# Editing an antibody Fv against the sulfurtransferase subunit TusD

The surface this Fv covers on Thalassotalea TusD, a sulfurtransferase complex subunit, centres on the C-terminal strand and the helices beside it. The strand offers backbone groups for hydrogen bonding, while the helices supply aliphatic and aromatic side chains.

Target sequence: MKTIAVMITSSPLSNLTATSIALVEQLAARYDTEVIGVFFYQEGALNASASTAIPADEYQTIKQWQTLHQAHSIPLHLCITAAEKRGLSDDWQDSTNILPEFTVSGLGEFVSLYSAADQVIQL

Starting Fv: VH: EVQLVESGGGLVQPGGSLRLSCAASGFDIEIYDMNWVRQAPGKGLEWVSYIQLFDIGSYYADSVKGRFTISRDNAKNSLYLQMNSLRAEDTAVYYCARLPSGYFISLSDEVDHYWGQGTLVTVSS VL: DIVMTQSPLSLPVTPGEPASISCRSSQSLLNILGLNALDWYLQKPGQSPQLLIYLASNRASGVPDRFSGSGSGTDFTLKISRVEAEDVGVYYCMQSLDLITFGQGTRLEIK

Every structure and outcome here is a computed view of the interface, with no laboratory measurement behind it. Numbering runs sequentially along each chain and follows no antibody scheme. Binder residues carry VH or VL, and all others are the target's.

At the start, CDR-H3 pairs with the target strand through backbone hydrogen bonds to Val120 and Gln122. CDR-H2 covers the helix around Phe110 and Tyr114, CDR-H1 meets Met7 and Tyr41, and CDR-L1 reaches Leu23, Leu27 and Ile121.

## VH p.Tyr103Trp + p.Ile105Asp

When these edits enter the starting design, predicted binding declines sharply. VH Tyr103 and VH Ile105 both pair with the target strand in the original, but the variant has no reliable placement. Tryptophan may crowd the site, or aspartate may bring charge where a nonpolar side chain lay against Gln119. The starting design remains the current lead.

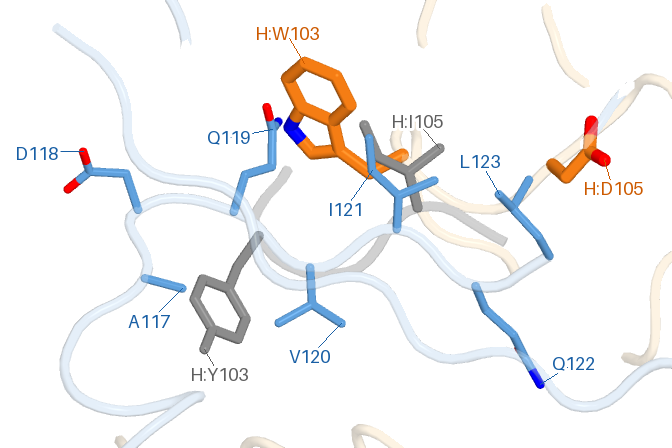
VH p.Tyr103Trp + p.Ile105Asp are overlaid on the earlier pose along Ala117 to Leu123, with old side chains gray, new ones orange and target residues blue. Here and below, any dashes link polar atoms that lie close in one sampled model; a bond that most other predictions lack is treated as absent in the text.

## VH p.Leu53Ser + p.Gly102Pro + p.Leu107Ser

The binder bearing these edits is predicted to stick far worse than the current lead and is dropped. In the lead, VH Leu53 rests on Tyr114 and Val120, VH Leu107 on Leu123, and the VH Gly102 backbone bonds to Gln119. The variant's pose is uncertain. Shrinking both leucines to serine plausibly costs hydrophobic contact, though no edit is isolated.

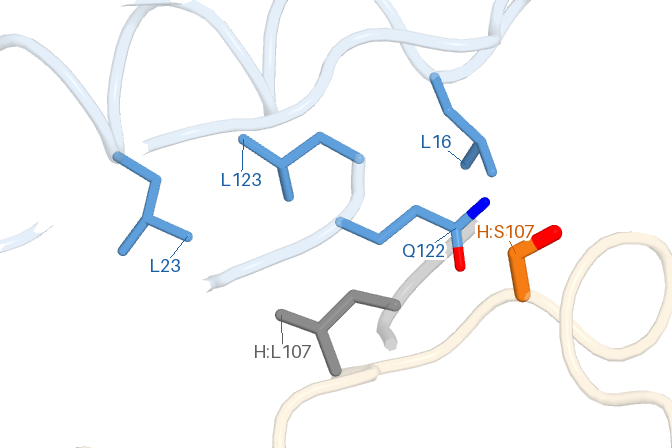
VH p.Leu107Ser is overlaid on the earlier pose near Leu16, Leu23, Gln122 and Leu123.

## VH p.Ser106Ile

This edit is computed to be binding-neutral and is not kept. VH Ser106 hydrogen-bonds to Gln122, whereas isoleucine only rests against it. Other contacts rearrange, including a new bond from VH Gln52 to Tyr114, so the serine's bond appears either dispensable or compensated.

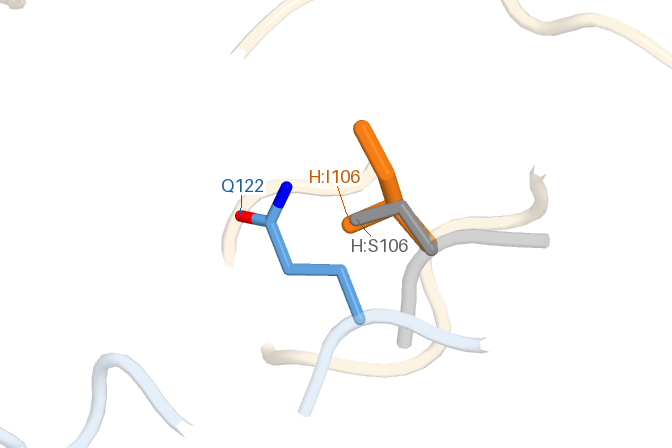
VH p.Ser106Ile is shown beside Gln122.

## VH p.Glu30Leu + p.Tyr103Ile + p.Ser106Pro

With these edits in the current lead, modelled binding falls steeply, and they are discarded. No dependable pose emerges. VH Glu30 only grazes target Leu107 beforehand, which points suspicion toward CDR-H3. Isoleucine cannot reproduce the VH Tyr103 side-chain bond to the Tyr114 backbone, and proline may distort the paired strand.

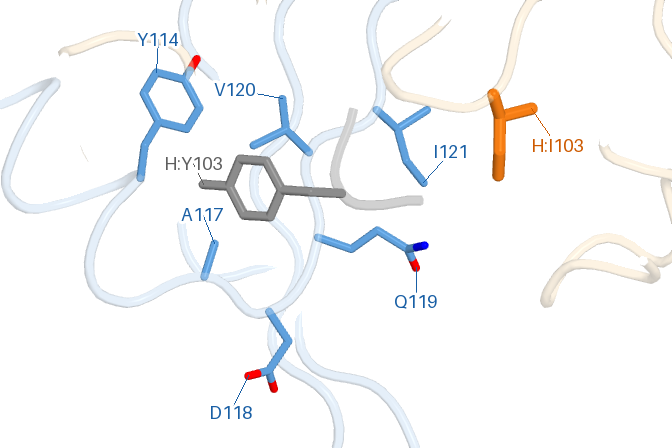
VH p.Tyr103Ile is overlaid on the earlier pose near Tyr114 and Ala117 to Ile121.

## VH p.Ile31Leu + VL p.Ile32Asn + VL p.Leu33Phe

This variant is expected to hold the target far less well than the current lead, which stays. In the lead, VH Ile31 touches Met7 and Tyr41, VL Ile32 touches Lys2, Thr33 and Gln119, and VL Leu33 sits among Leu23, Leu27 and Ile121. The edited Fv cannot be placed with confidence. Altered shape, added polarity or extra bulk could each be responsible.

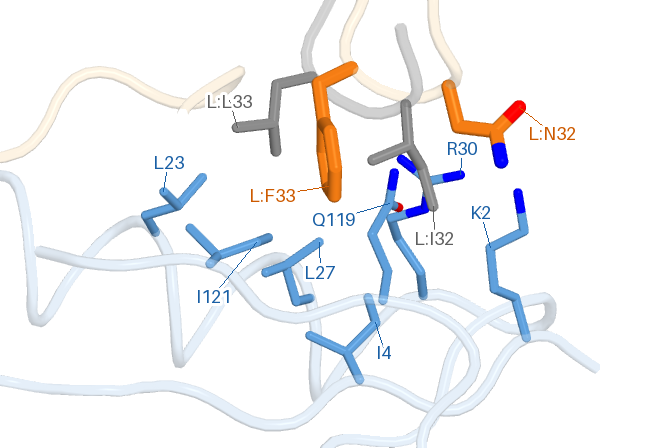
VL p.Ile32Asn + p.Leu33Phe are overlaid on the earlier pose near Lys2, Leu23, Leu27, Gln119 and Ile121.

## VH p.Gln52Asn + p.Phe104Asn + p.Ser106Thr

Together these edits are a predicted gain for binding, and the variant becomes the current lead. VH Asn104 only brushes Val120 and Gln122, where phenylalanine packed. VH Thr106 touches Gln122 without the serine's hydrogen bond, and VH position 52 has no stable contact before or after.

Those local changes do not explain the gain. Elsewhere, the VH Ile31 backbone now bonds to Gln122 and VH Phe54 reaches Met7, so the loops may settle better as a group.

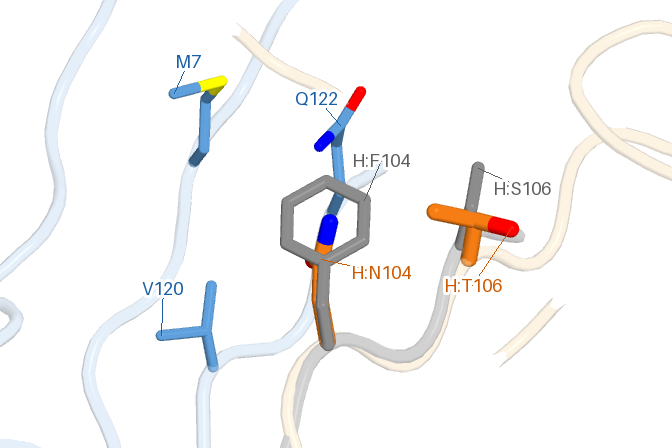
VH p.Phe104Asn + p.Ser106Thr are shown with Met7, Val120 and Gln122.

## VH p.Ile56Val

When this edit is introduced, predicted binding holds steady. Valine lies against Tyr114 as isoleucine does, suggesting that the extra carbon adds little here. The current lead keeps isoleucine.

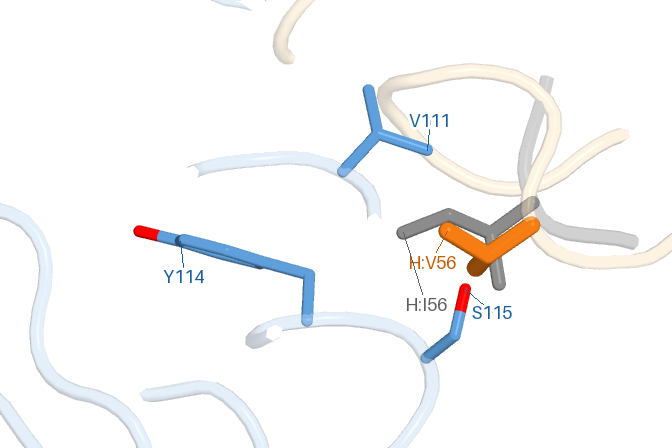
VH p.Ile56Val is shown with Val111, Tyr114 and Ser115.

## VH p.Gly102Pro

The binder bearing this proline is modelled to stick about as well as the current lead, which retains glycine. The backbone bond to Gln119 survives, and VH Tyr103 gains one to the Ala117 backbone. This makes the serines likelier culprits in the earlier variant containing this proline, although the background has since changed.

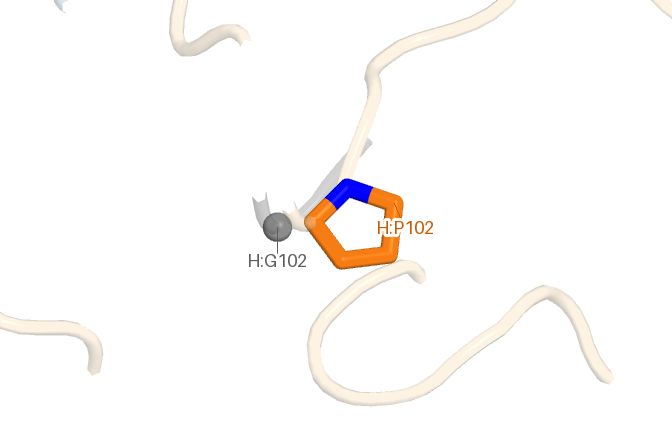
VH p.Gly102Pro is shown with no target residue near enough to draw.

## VL p.Leu33Lys

This edit is a large predicted loss for binding and is rejected. VL Leu33 nestles against Leu23 and Ile121, while the lysine variant finds no convincing pose. The likely cause is the cost of putting a charge on a hydrophobic patch.

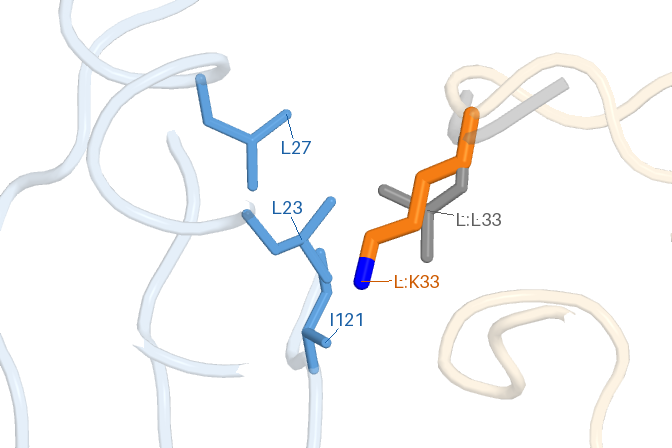
VL p.Leu33Lys is overlaid on the earlier pose beside Leu23, Leu27 and Ile121.

## VH p.Tyr103Lys

When this lysine enters the current lead, predicted binding improves, and the edit is carried forward. VH Lys103 preserves the tyrosine's bonds to the Tyr114 and Val120 backbones. It adds a bond to the Ala117 backbone, and its own backbone bonds to Gln119. Its packing moves from Asp118 and Gln119 to Tyr114, with Val120 retained.

The ammonium group probably suits carbonyls exposed at the helix end, while the aliphatic stem supplies nonpolar contact. Nearby, VH Leu53 and VH Ile56 pick up Phe110 and VH Phe54 trades Tyr114 for Tyr41, though VH Leu107 loses Leu123.

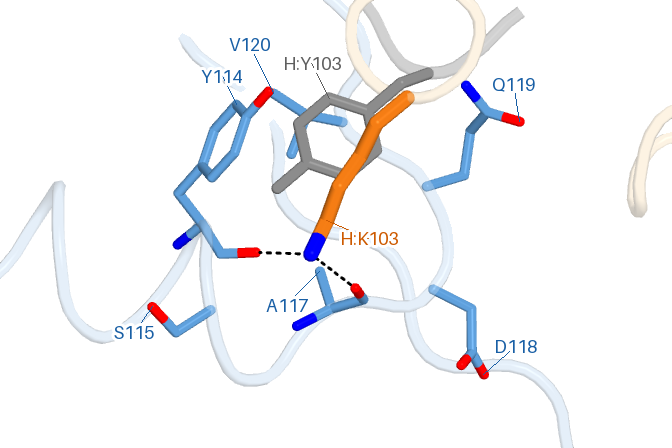
VH p.Tyr103Lys is shown with Tyr114, Ser115 and Ala117 to Val120.

## VH p.Phe54Met + p.Ile105Lys

The binder with this pair is predicted to stick far worse than the current lead and is set aside. The pose shifts: VH Phe54 lay among Met7, Tyr41, target Leu107 and Phe110, but methionine lands on Leu23, Gln26 and Leu27. VH Lys105 keeps the backbone pairing with Val120 and loses that with Gln122. Removing the aromatic ring, adding charge to the paired strand, or both may unseat the Fv.

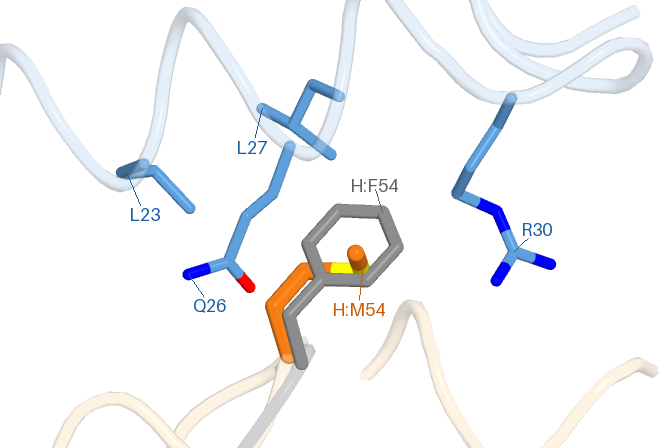
VH p.Phe54Met is shown near Leu23, Gln26, Leu27 and Arg30, with the old binder overlaid on the new pose.

## VH p.Thr106Ile + p.Leu107Ile

These edits are a computed gain for binding and pass into the current lead. VH Ile106 packs against Gln122, which threonine hardly reached. VH Ile107 keeps the leucine's contact with Ile121 while restoring contact with Leu123 and backbone pairing with Gln122.

Isoleucine favors extended backbones, which may help this end of the loop lie along the strand. Neither edit can take sole credit, and isoleucine at VH position 106 was neutral in the starting design.

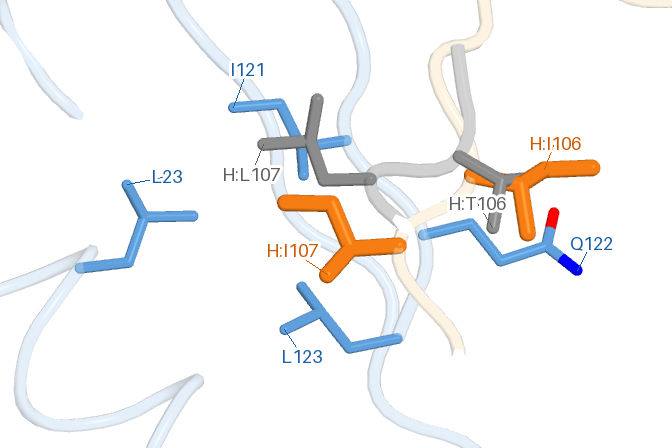
VH p.Thr106Ile + p.Leu107Ile are shown with Leu23, Ile121, Gln122 and Leu123.

## VH p.Asn52Gln + VL p.Leu97Tyr

With this pair introduced, modelled binding stays level, and neither edit is kept. VH Gln52 retains the asparagine's hydrogen bond to Tyr114 and adds packing there without evident benefit. VL position 97 makes no lasting target contact as either residue.

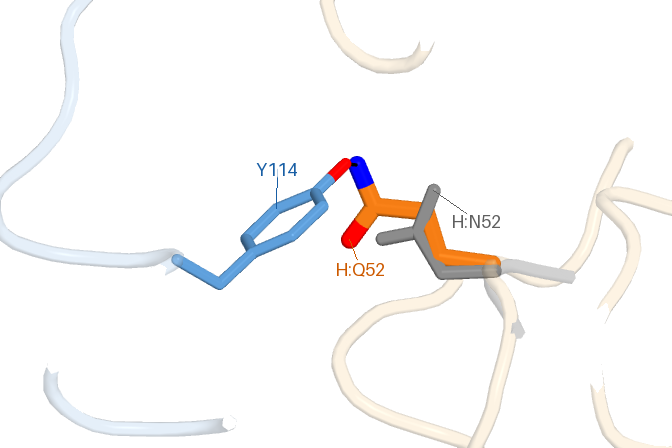
VH p.Asn52Gln is shown beside Tyr114.

## VL p.Ala60Asp + p.Leu97Tyr

This variant is expected to stick about as well as the current lead, which is unchanged. Neither position steadily engages the target before or after. VH Ile31 loses contact with Gln42 and VH Asn104 loses a bond to Gln122, apparently at little cost.

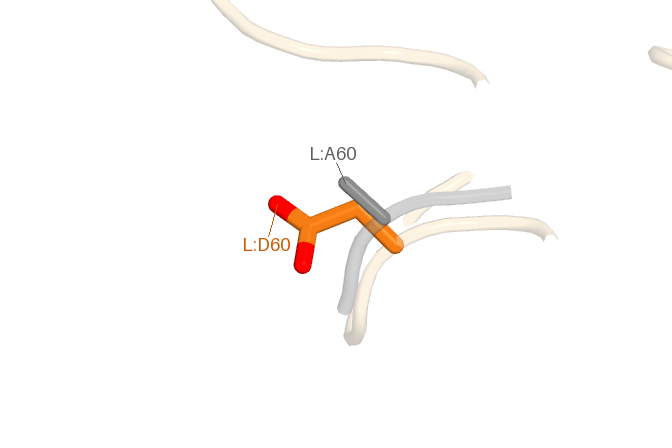
VL p.Ala60Asp is shown with no target residue within drawing range.

## VH p.Asn52Gln

Alone, this edit is binding-neutral in the prediction, so asparagine stays. Both amides hydrogen-bond to Tyr114, and the longer glutamine also leans on it. Either reach seems sufficient.

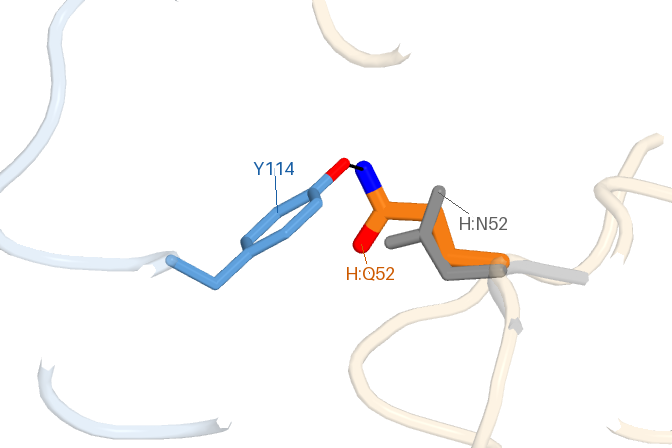
VH p.Asn52Gln is drawn with Tyr114.

## VH p.Asn52Gln + VL p.Ile100Pro

When these edits are added, computed binding holds steady and the current lead stands. VH Gln52 again adds packing to the bond with Tyr114. Neither isoleucine nor proline at VL position 100 has a persistent target contact, which probably explains the tolerance.

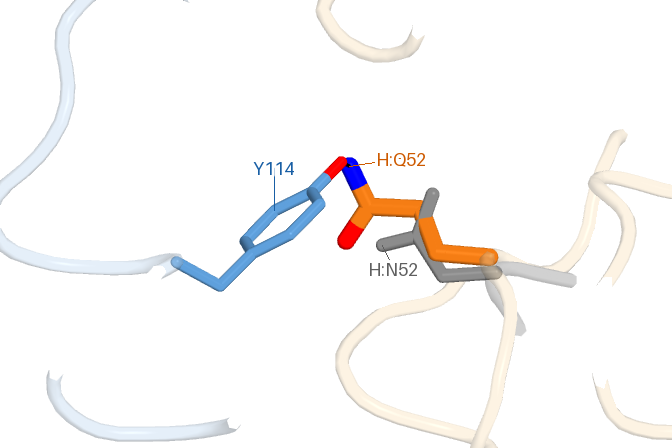
VH p.Asn52Gln appears next to Tyr114.

## VH p.Lys103Phe + p.Ile106His + p.Ser108Gln

The binder bearing these edits is predicted to stick far worse than the current lead and is not adopted. VH Phe103 keeps its backbone bonds and packs broadly, but lacks the lysine's side-chain bonds to Tyr114 and Ala117. VH His106 adds a hydrogen bond to Gln122, and VH Gln108 rests on Leu16, which serine only skimmed. Losing the lysine's bonds may outweigh these additions, although the other edits could carry costs of their own.

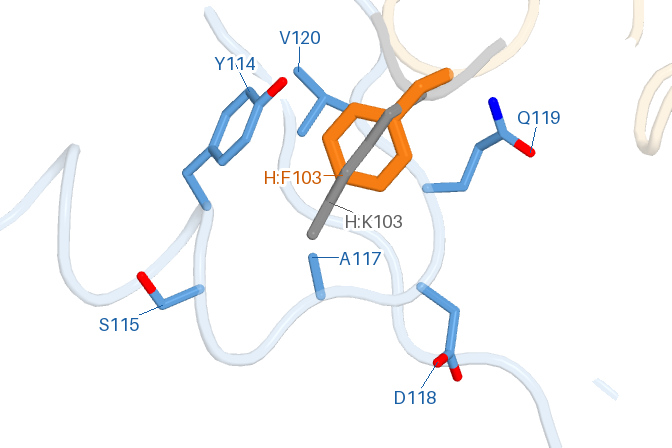
VH p.Lys103Phe is shown with Tyr114, Ser115 and Ala117 to Val120.

## The resulting design and what TusD favors

The best design overall carries VH p.Gln52Asn + p.Tyr103Lys + p.Phe104Asn + p.Ser106Ile + p.Leu107Ile, with VL unchanged. It is predicted to bind far better than the start, and its interface is modelled with confidence.

Final Fv: VH: EVQLVESGGGLVQPGGSLRLSCAASGFDIEIYDMNWVRQAPGKGLEWVSYINLFDIGSYYADSVKGRFTISRDNAKNSLYLQMNSLRAEDTAVYYCARLPSGKNIIISDEVDHYWGQGTLVTVSS VL: DIVMTQSPLSLPVTPGEPASISCRSSQSLLNILGLNALDWYLQKPGQSPQLLIYLASNRASGVPDRFSGSGSGTDFTLKISRVEAEDVGVYYCMQSLDLITFGQGTRLEIK

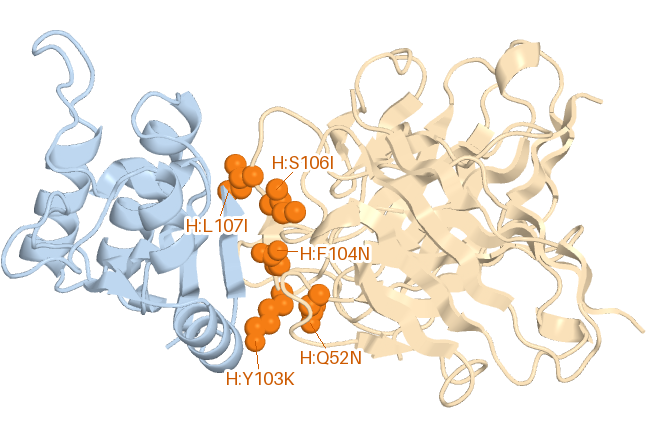
The final complex shows the target in pale blue and the binder in pale orange, with side chains that differ from the start as orange spheres.

The predictions favor a CDR-H3 that pairs with target Val120 and Gln122 through the backbones of VH positions 103, 105 and 107. Lysine at VH position 103, reaching the Tyr114 and Ala117 backbones, is the only gain traced to a single edit. Asparagine at VH position 104 and isoleucines at VH positions 106 and 107 are supported as parts of combinations.

On either side of that strand, the models favor hydrophobic cover. VH Ile31 and aromatic VH Phe54 lie over Met7 and Tyr41, VH Leu53 and VH Ile56 over Phe110 and Tyr114, and VL Leu33 against Ile121. There is room for either amide at VH position 52, for valine at VH position 56 and proline at VH position 102 in the background tested, and for the VL edits away from the interface.

The clearest thing to avoid is lysine at VL position 33. Combined edits also argue, less directly, against charge at VH position 105, proline at VH position 106, serines at VH positions 53 and 107, and tryptophan, isoleucine or phenylalanine at VH position 103.